The target was an archaeal beta-lactamase-related domain-containing protein: MEYNITDWDSISIQFSKMFENLGDINLTEEYISYSSYKPYVATGIMLTKKGQLIASMPLHNVDSYFEQVIFDSNLKSIRLIGEKFDYTYTIPSVILQLRRI

The starting binder was a nanobody (VHH): QVQLVESGGGLVQAGGSLRLSCAASGFTSLILAMAWYRQAPGKQRELVAAIDMFGETNYADFVKGRFTISRGNAKNTVYLQMNSLSVEDTAVYYCATETLDRAGDRHLYWGQGTQVTVSS

Computed backbone of the complex, before any changes:
Amino acid sequence: MEYNITDWDSISIQFSKMFENLGDINLTEEYISYSSYKPYVATGIMLTKKGQLIASMPLHNVDSYFEQVIFDSNLKSIRLIGEKFDYTYTIPSVILQLRRI
Amino acid sequence: QVQLVESGGGLVQAGGSLRLSCAASGFTSLILAMAWYRQAPGKQRELVAAIDMFGETNYADFVKGRFTISRGNAKNTVYLQMNSLSVEDTAVYYCATETLDRAGDRHLYWGQGTQVTVSS
């Protein structure tokens, strides 16, 4: 499923489906986020409505913005694409084991 | 008004341990990450360790497993457990916090620093 960042509501819905029962999900007007449950491996992702990716890195600005969001057909990964930005977040396999089949 | 209050620095013998604390207050914004930096005389300020809102951690290579960053239950506090200290760890240690405000702007705040001195 592919979305432009301007379709924030659809992105929020698909994001919620992707991470359902895999951790803590926070959906707001300005940002959406996922954090893994403790005591599982610590991981997460946050997207802002402005097209920013928030990740665990040294504290400094990332000047890249994404415009397009692609969810994997099996909802195992999310790909964020912009002019000079192409990032994929993949759910760790140990966390994917929490899904019902 | 944002405030970062560091504590736990001091004088310690080589091989010893210290635990640094940093408490953030005055935020109405979301805290994205907290980190420790250090600056030794004549050197550039360098990252020591960082922890993000997801609990993911990042360490400088020179840490070599000796330091552990952790976040308090309130999530506005960060700790740095420093073990097996050497003279080369002597520096001013700074707490830093990255936030996201309601307008979606990111801000970086710094504490005043706490001195760590390792004697041989």

The site consisted of target strands and adjoining loops. The nanobody's CDR1 met target Y31, M46, I54 and L59, CDR2 covered target Y34, S35 and the stretch from A42 to M46, and CDR3 reached target K50, I54 and L59. Numbering runs sequentially along each chain, not by an antibody scheme.

Nothing here was measured; every structure and outcome is a prediction. Each step was made from, and compared with, the best design so far, called the template.

## Step 1: A35S and F54I

Computed binding fell sharply with A35S and F54I. Binder A35 had rested against target L59, while F54, in CDR2, lay across target Y34, S35 and T43 through M46. The variant could not be placed reliably. Losing the flat ring may have mattered, as may putting a polar serine beside a leucine.

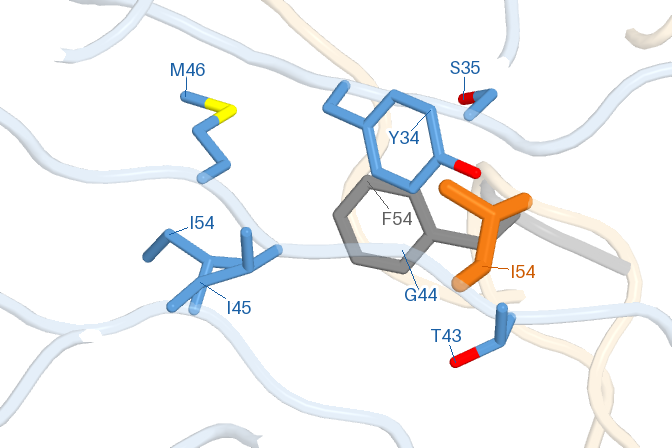
F54I laid onto the earlier pose, with the old side chain gray, the new one orange, and target residues including Y34, G44 and M46 blue. These views use one predicted model apiece and draw its polar contacts as dashes; the text follows the consensus of the predictions, so the two can differ.

## Step 2: A33L and D52L

A33L with D52L was predicted to be tolerated, without a gain, so the template stayed. Binder position 33 lost its faint contact with target L59, and position 52 went from grazing target S56 to grazing N61. The nanobody shifted: its F54 and E56 reached target S56, and its R106 formed a salt bridge with target D63, but packing against target Y34 and T43 was lost. These changes may have cancelled out.

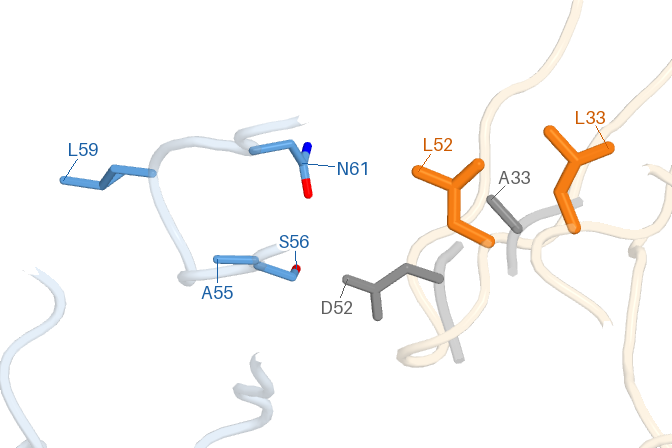
D52L and A33L with target A55, S56, L59 and N61.

## Step 3: L32Y and A103Q

With L32Y and A103Q, the modelled interface deteriorated badly. Binder L32 had leaned on target I54, and A103 had made a backbone hydrogen bond to target K50; afterwards no dependable pose emerged. Tyrosine may be too bulky for the leucine's place, though its effect was not separated from the glutamine's.

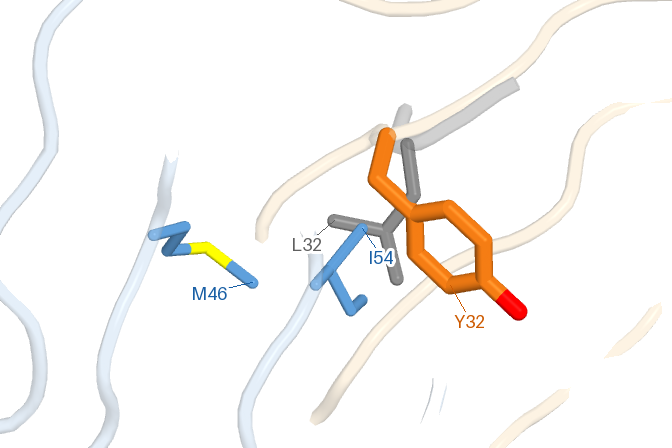
L32Y beside target M46 and I54.

## Step 4: F54A

F54A alone was predicted to be severely damaging. The ring that had spanned target Y34, S35 and T43 through M46 shrank to a methyl group, leaving no convincing binding arrangement. Target G44 has no side chain, so it probably offers a flat patch of backbone that a ring can cover and alanine cannot.

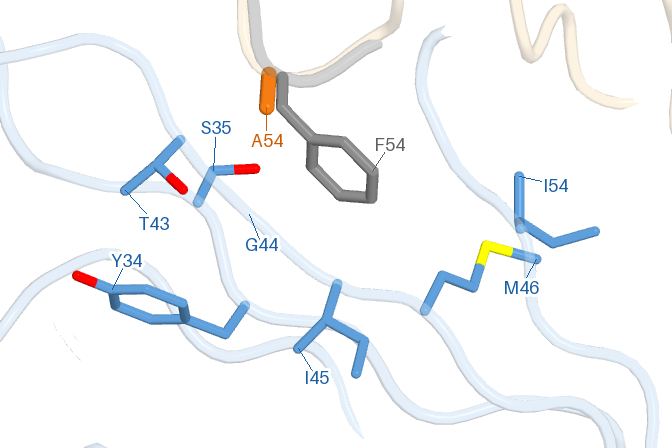
F54A laid onto the earlier pose, near target Y34, S35 and G44.

## Step 5: F54Q and E56Q

The pair F54Q and E56Q was expected to reduce affinity greatly. Binder E56 had sat against target A42 and T43, next to the patch under the ring, and the variant had no trustworthy pose. Glutamine has length, but its polar, flexible side chain is probably a poor stand-in for an aromatic face.

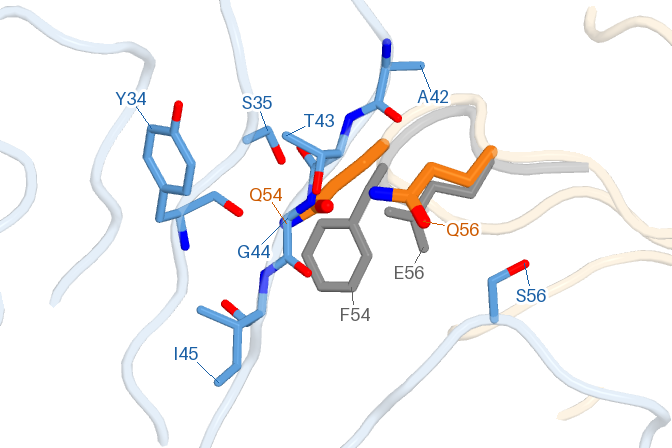
F54Q and E56Q laid onto the earlier pose, near target Y34, A42 and T43.

## Step 6: G104L

G104L raised computed binding and entered the template. The CDR3 glycine had only brushed target K50 and Q52. Leucine settled against target T48 and K50 and made a backbone hydrogen bond to target Q52. It likely filled unused space, since threonine's methyl group and lysine's long carbon stem both offer nonpolar surface.

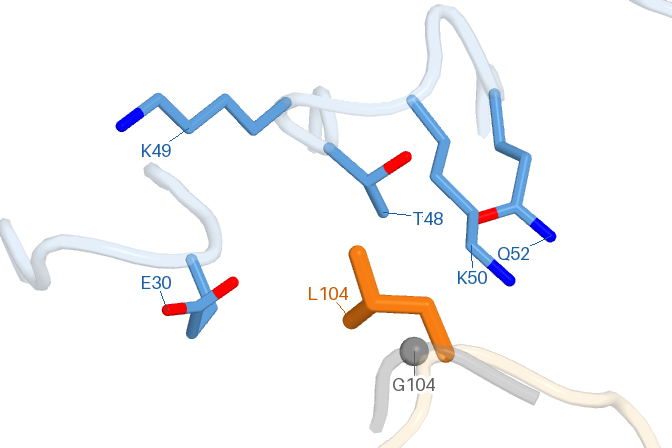
G104L with target E30, T48, K50 and Q52.

## Step 7: L32Y and L104R

Combining L32Y with L104R sent computed binding far down. The binder's leucines had engaged target I54 and the region around target K50, respectively, and the variant could not be positioned with confidence. Arginine may be repelled by target K49 and K50, but L32Y was also present in step 3 and could account for the loss.

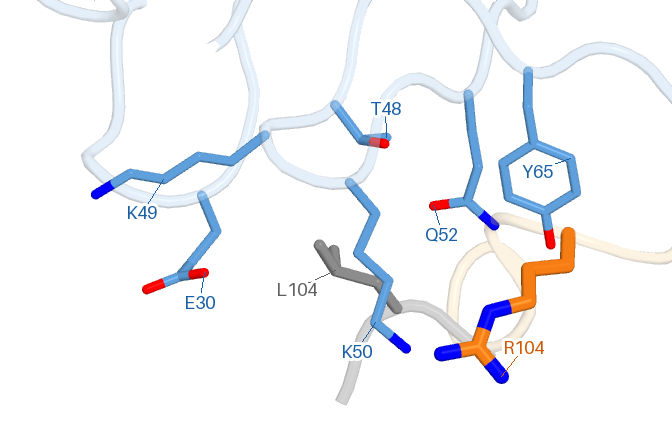
L104R laid onto the earlier pose, near target T48, K49 and K50.

## Step 8: R106W

The modelled interface deteriorated steeply with R106W. In this template, binder R106 donated a hydrogen bond to the backbone of target L53; with tryptophan, no reliable pose was found. A rigid double ring probably cannot reproduce the reach of arginine's slender chain and polar tip.

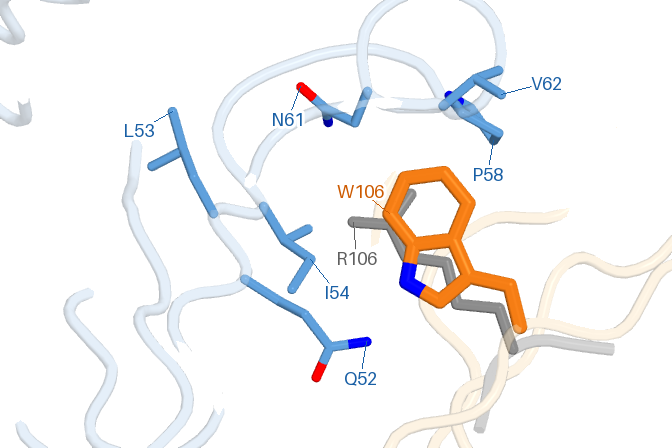
R106W laid onto the earlier pose, near target Q52, L53 and I54.

## Step 9: E56N and E98L

E56N and E98L together were predicted to be highly damaging. Binder position 56 traded packing against target T43 for glancing contacts, and position 98 let go of target P58. Binder D52 also lost target M57, and L104 lost target T48. New contacts from binder R106 to target Q52 and V62 apparently did not offset this widespread loosening.

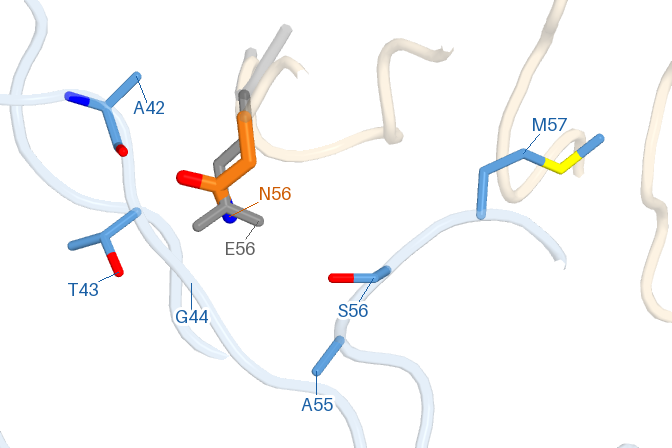
E56N with target A42, T43, G44 and A55.

## Step 10: A50T and F54L

A large drop in computed binding followed A50T and F54L. Binder A50 had touched target M57, and F54 had covered its usual patch plus target I54. The variant's placement was uncertain. Leucine keeps the hydrophobic character without the flat shape, which may be insufficient, although the larger threonine could also have interfered.

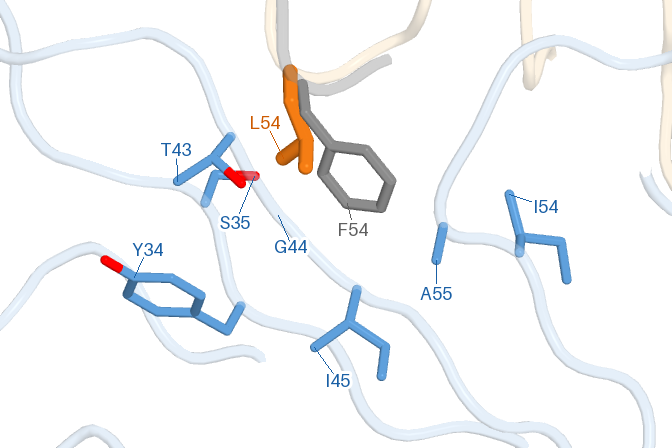
F54L laid onto the earlier pose, near target Y34, G44 and I54.

## Step 11: D52N and T57L

D52N with T57L was expected to enhance affinity, and both were carried forward. Binder N52 kept the aspartate's contact with target M57, added target P58, and hydrogen-bonded to the backbone of target S56. Binder position 57 only skimmed target M57 before and after, while binder L32 and A50 lost their packing. The contacts point toward asparagine, whose amide can donate a hydrogen bond as aspartate cannot, but neither substitution was tested alone.

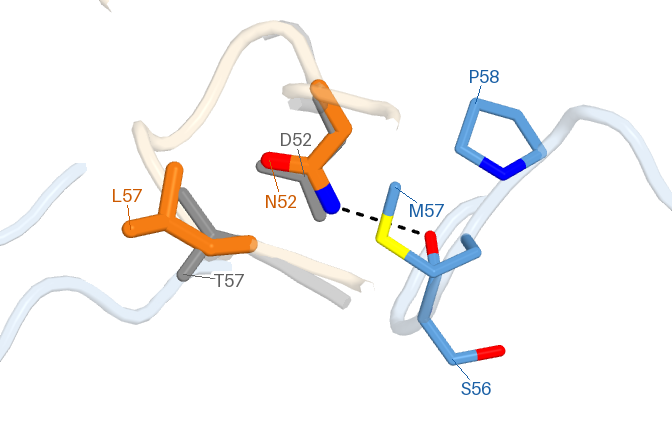
D52N and T57L with target S56, M57 and P58.

## Step 12: E56V and R102S

With E56V and R102S, the modelled interface improved, and the pair joined the template. Binder position 56 moved from target T43 to A42 and S56, small residues that may suit a compact, uncharged neighbor. Binder S102 grazed target E30, where arginine had held no lasting contact.

Elsewhere, binder L32 gained target M46 and I54, and N52 gained a hydrogen bond to target S56. Binder L30 and F54 lost target M46, and A33 lost target L59. The benefit could have come from either substitution.

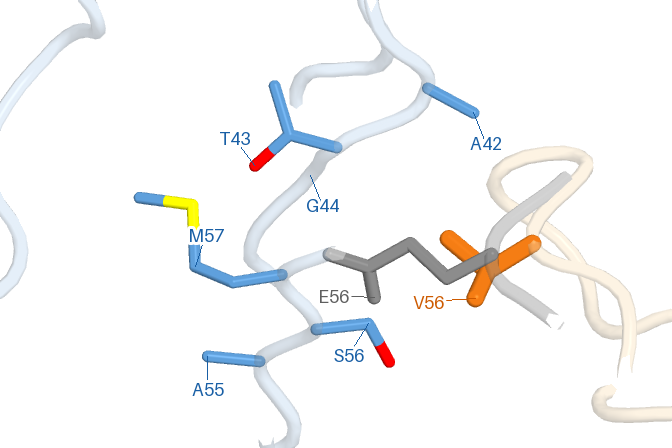
E56V with target A42, T43 and S56.

## Step 13: S102K

S102K left computed binding essentially level and was not kept. Lysine, like serine, made only marginal contact with target E30, so the opposite charges seemingly offered little at this peripheral position.

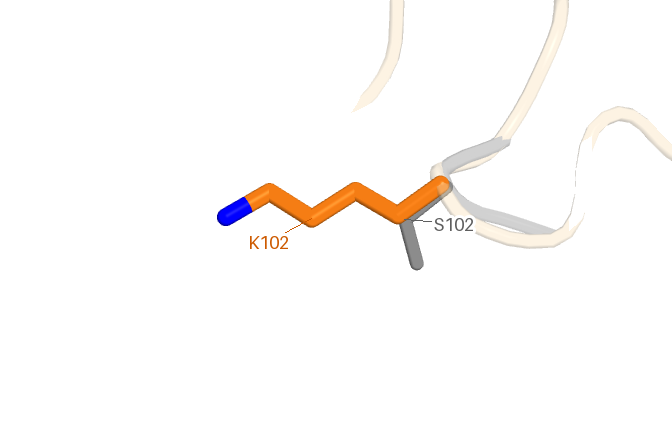
S102K, with no target residue close enough to draw.

## Step 14: N52D and E98G

N52D plus E98G was expected to reduce affinity substantially. Binder D52 still hydrogen-bonded to target S56, and position 98 had no stable contact either way, so the local contacts explain little. Farther off, binder L32 lost target M46 and L104 lost its backbone bond to target Q52, while binder L30 and V56 picked up target M46 and M57, respectively. Charge at 52 or a floppier CDR3 might be responsible.

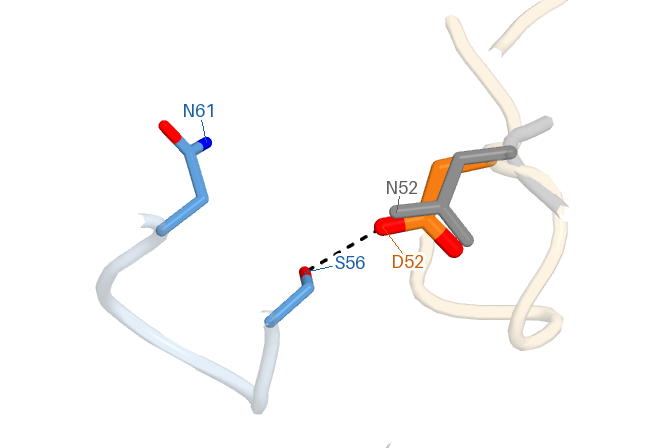
N52D with target S56 and N61.

## Step 15: L32R and N52D

Computed binding plunged with L32R and N52D. Binder R32 kept target I54 and formed a salt bridge with target D63, but gave up target M46; binder D52 retained the bond to target S56. In CDR3, L100 lost target M46 and L104 lost target E30 and Q52, though binder L30 and V56 gained packing as in step 14. The new salt bridge apparently could not compensate for the losses.

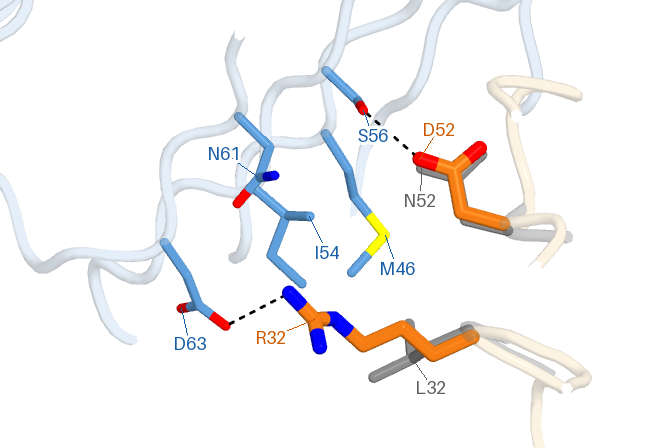
L32R and N52D with target M46, I54, S56 and D63.

## Step 16: F54T

On its own, F54T made the modelled interface deteriorate drastically. The binder's ring had by now extended to target A55 and S56 as well as the patch around target G44. Threonine yielded no credible pose, plausibly because it is too short and polar to span that surface.

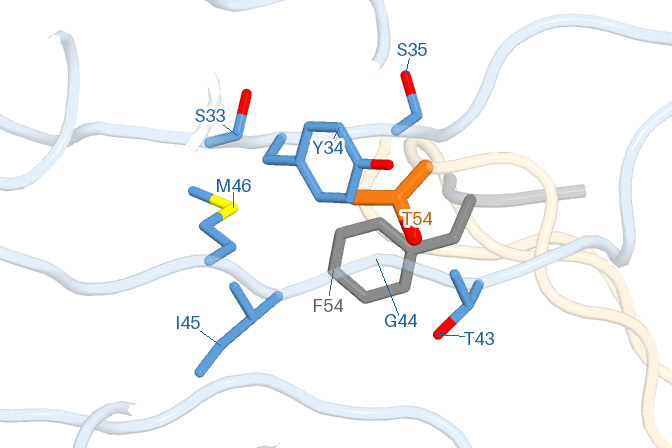
F54T with target Y34, S35, G44 and I45.

## Step 17: L32I and V56L

L32I with V56L was predicted to be damaging, though less so than the other losses. Binder I32 held target I54 but lost M46, while binder L56 kept valine's partners, target A42 and S56. Isoleucine branches closer to the backbone than leucine, which may have cost it reach, but extra bulk at 56 could have contributed.

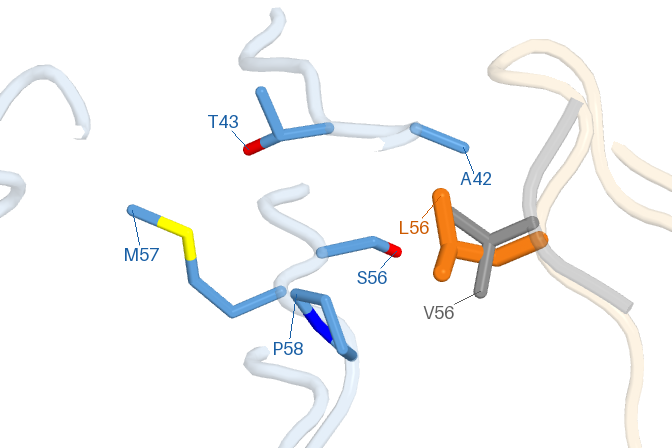
V56L with target A42, T43 and S56.

## The resulting design

The best design came from step 12 and carried D52N, E56V, T57L, R102S and G104L: QVQLVESGGGLVQAGGSLRLSCAASGFTSLILAMAWYRQAPGKQRELVAAINMFGVLNYADFVKGRFTISRGNAKNTVYLQMNSLSVEDTAVYYCATETLDSALDRHLYWGQGTQVTVSS

Its computed binding was far above that of the starting nanobody, and its interface was predicted with moderate confidence.

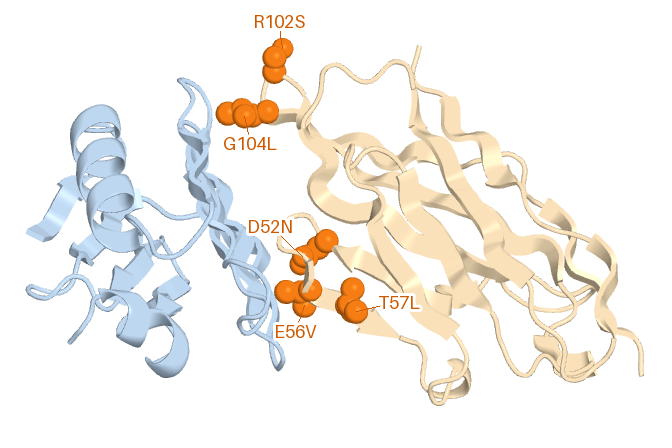
The final complex, with the target pale blue, the binder pale orange, and side chains that differ from the start as orange spheres.

## What this target wants

The predictions favor a hydrophobic center built on binder F54, lying across target Y34, S35 and T43 through I45. Every variant without that ring fared far worse, including the single substitutions to alanine and threonine. Around it, they favor leucine at binder position 32, bridging target M46 and I54, and leucine at 104, against target T48 and K50. The latter was the only gain traced to a single substitution.

Among the binder's polar residues, they favor arginine at 106, which finished against target I54 and D63, and probably neutral asparagine at 52, beside target S56. Compact valine appears to suit binder position 56, while 102 accepted serine or lysine.

The predictions argue against replacing binder F54 with smaller or polar residues and against tryptophan at 106. With less certainty, because the substitutions came in pairs, they also discourage replacing L32 or E98, putting arginine at 104, or returning aspartate to 52.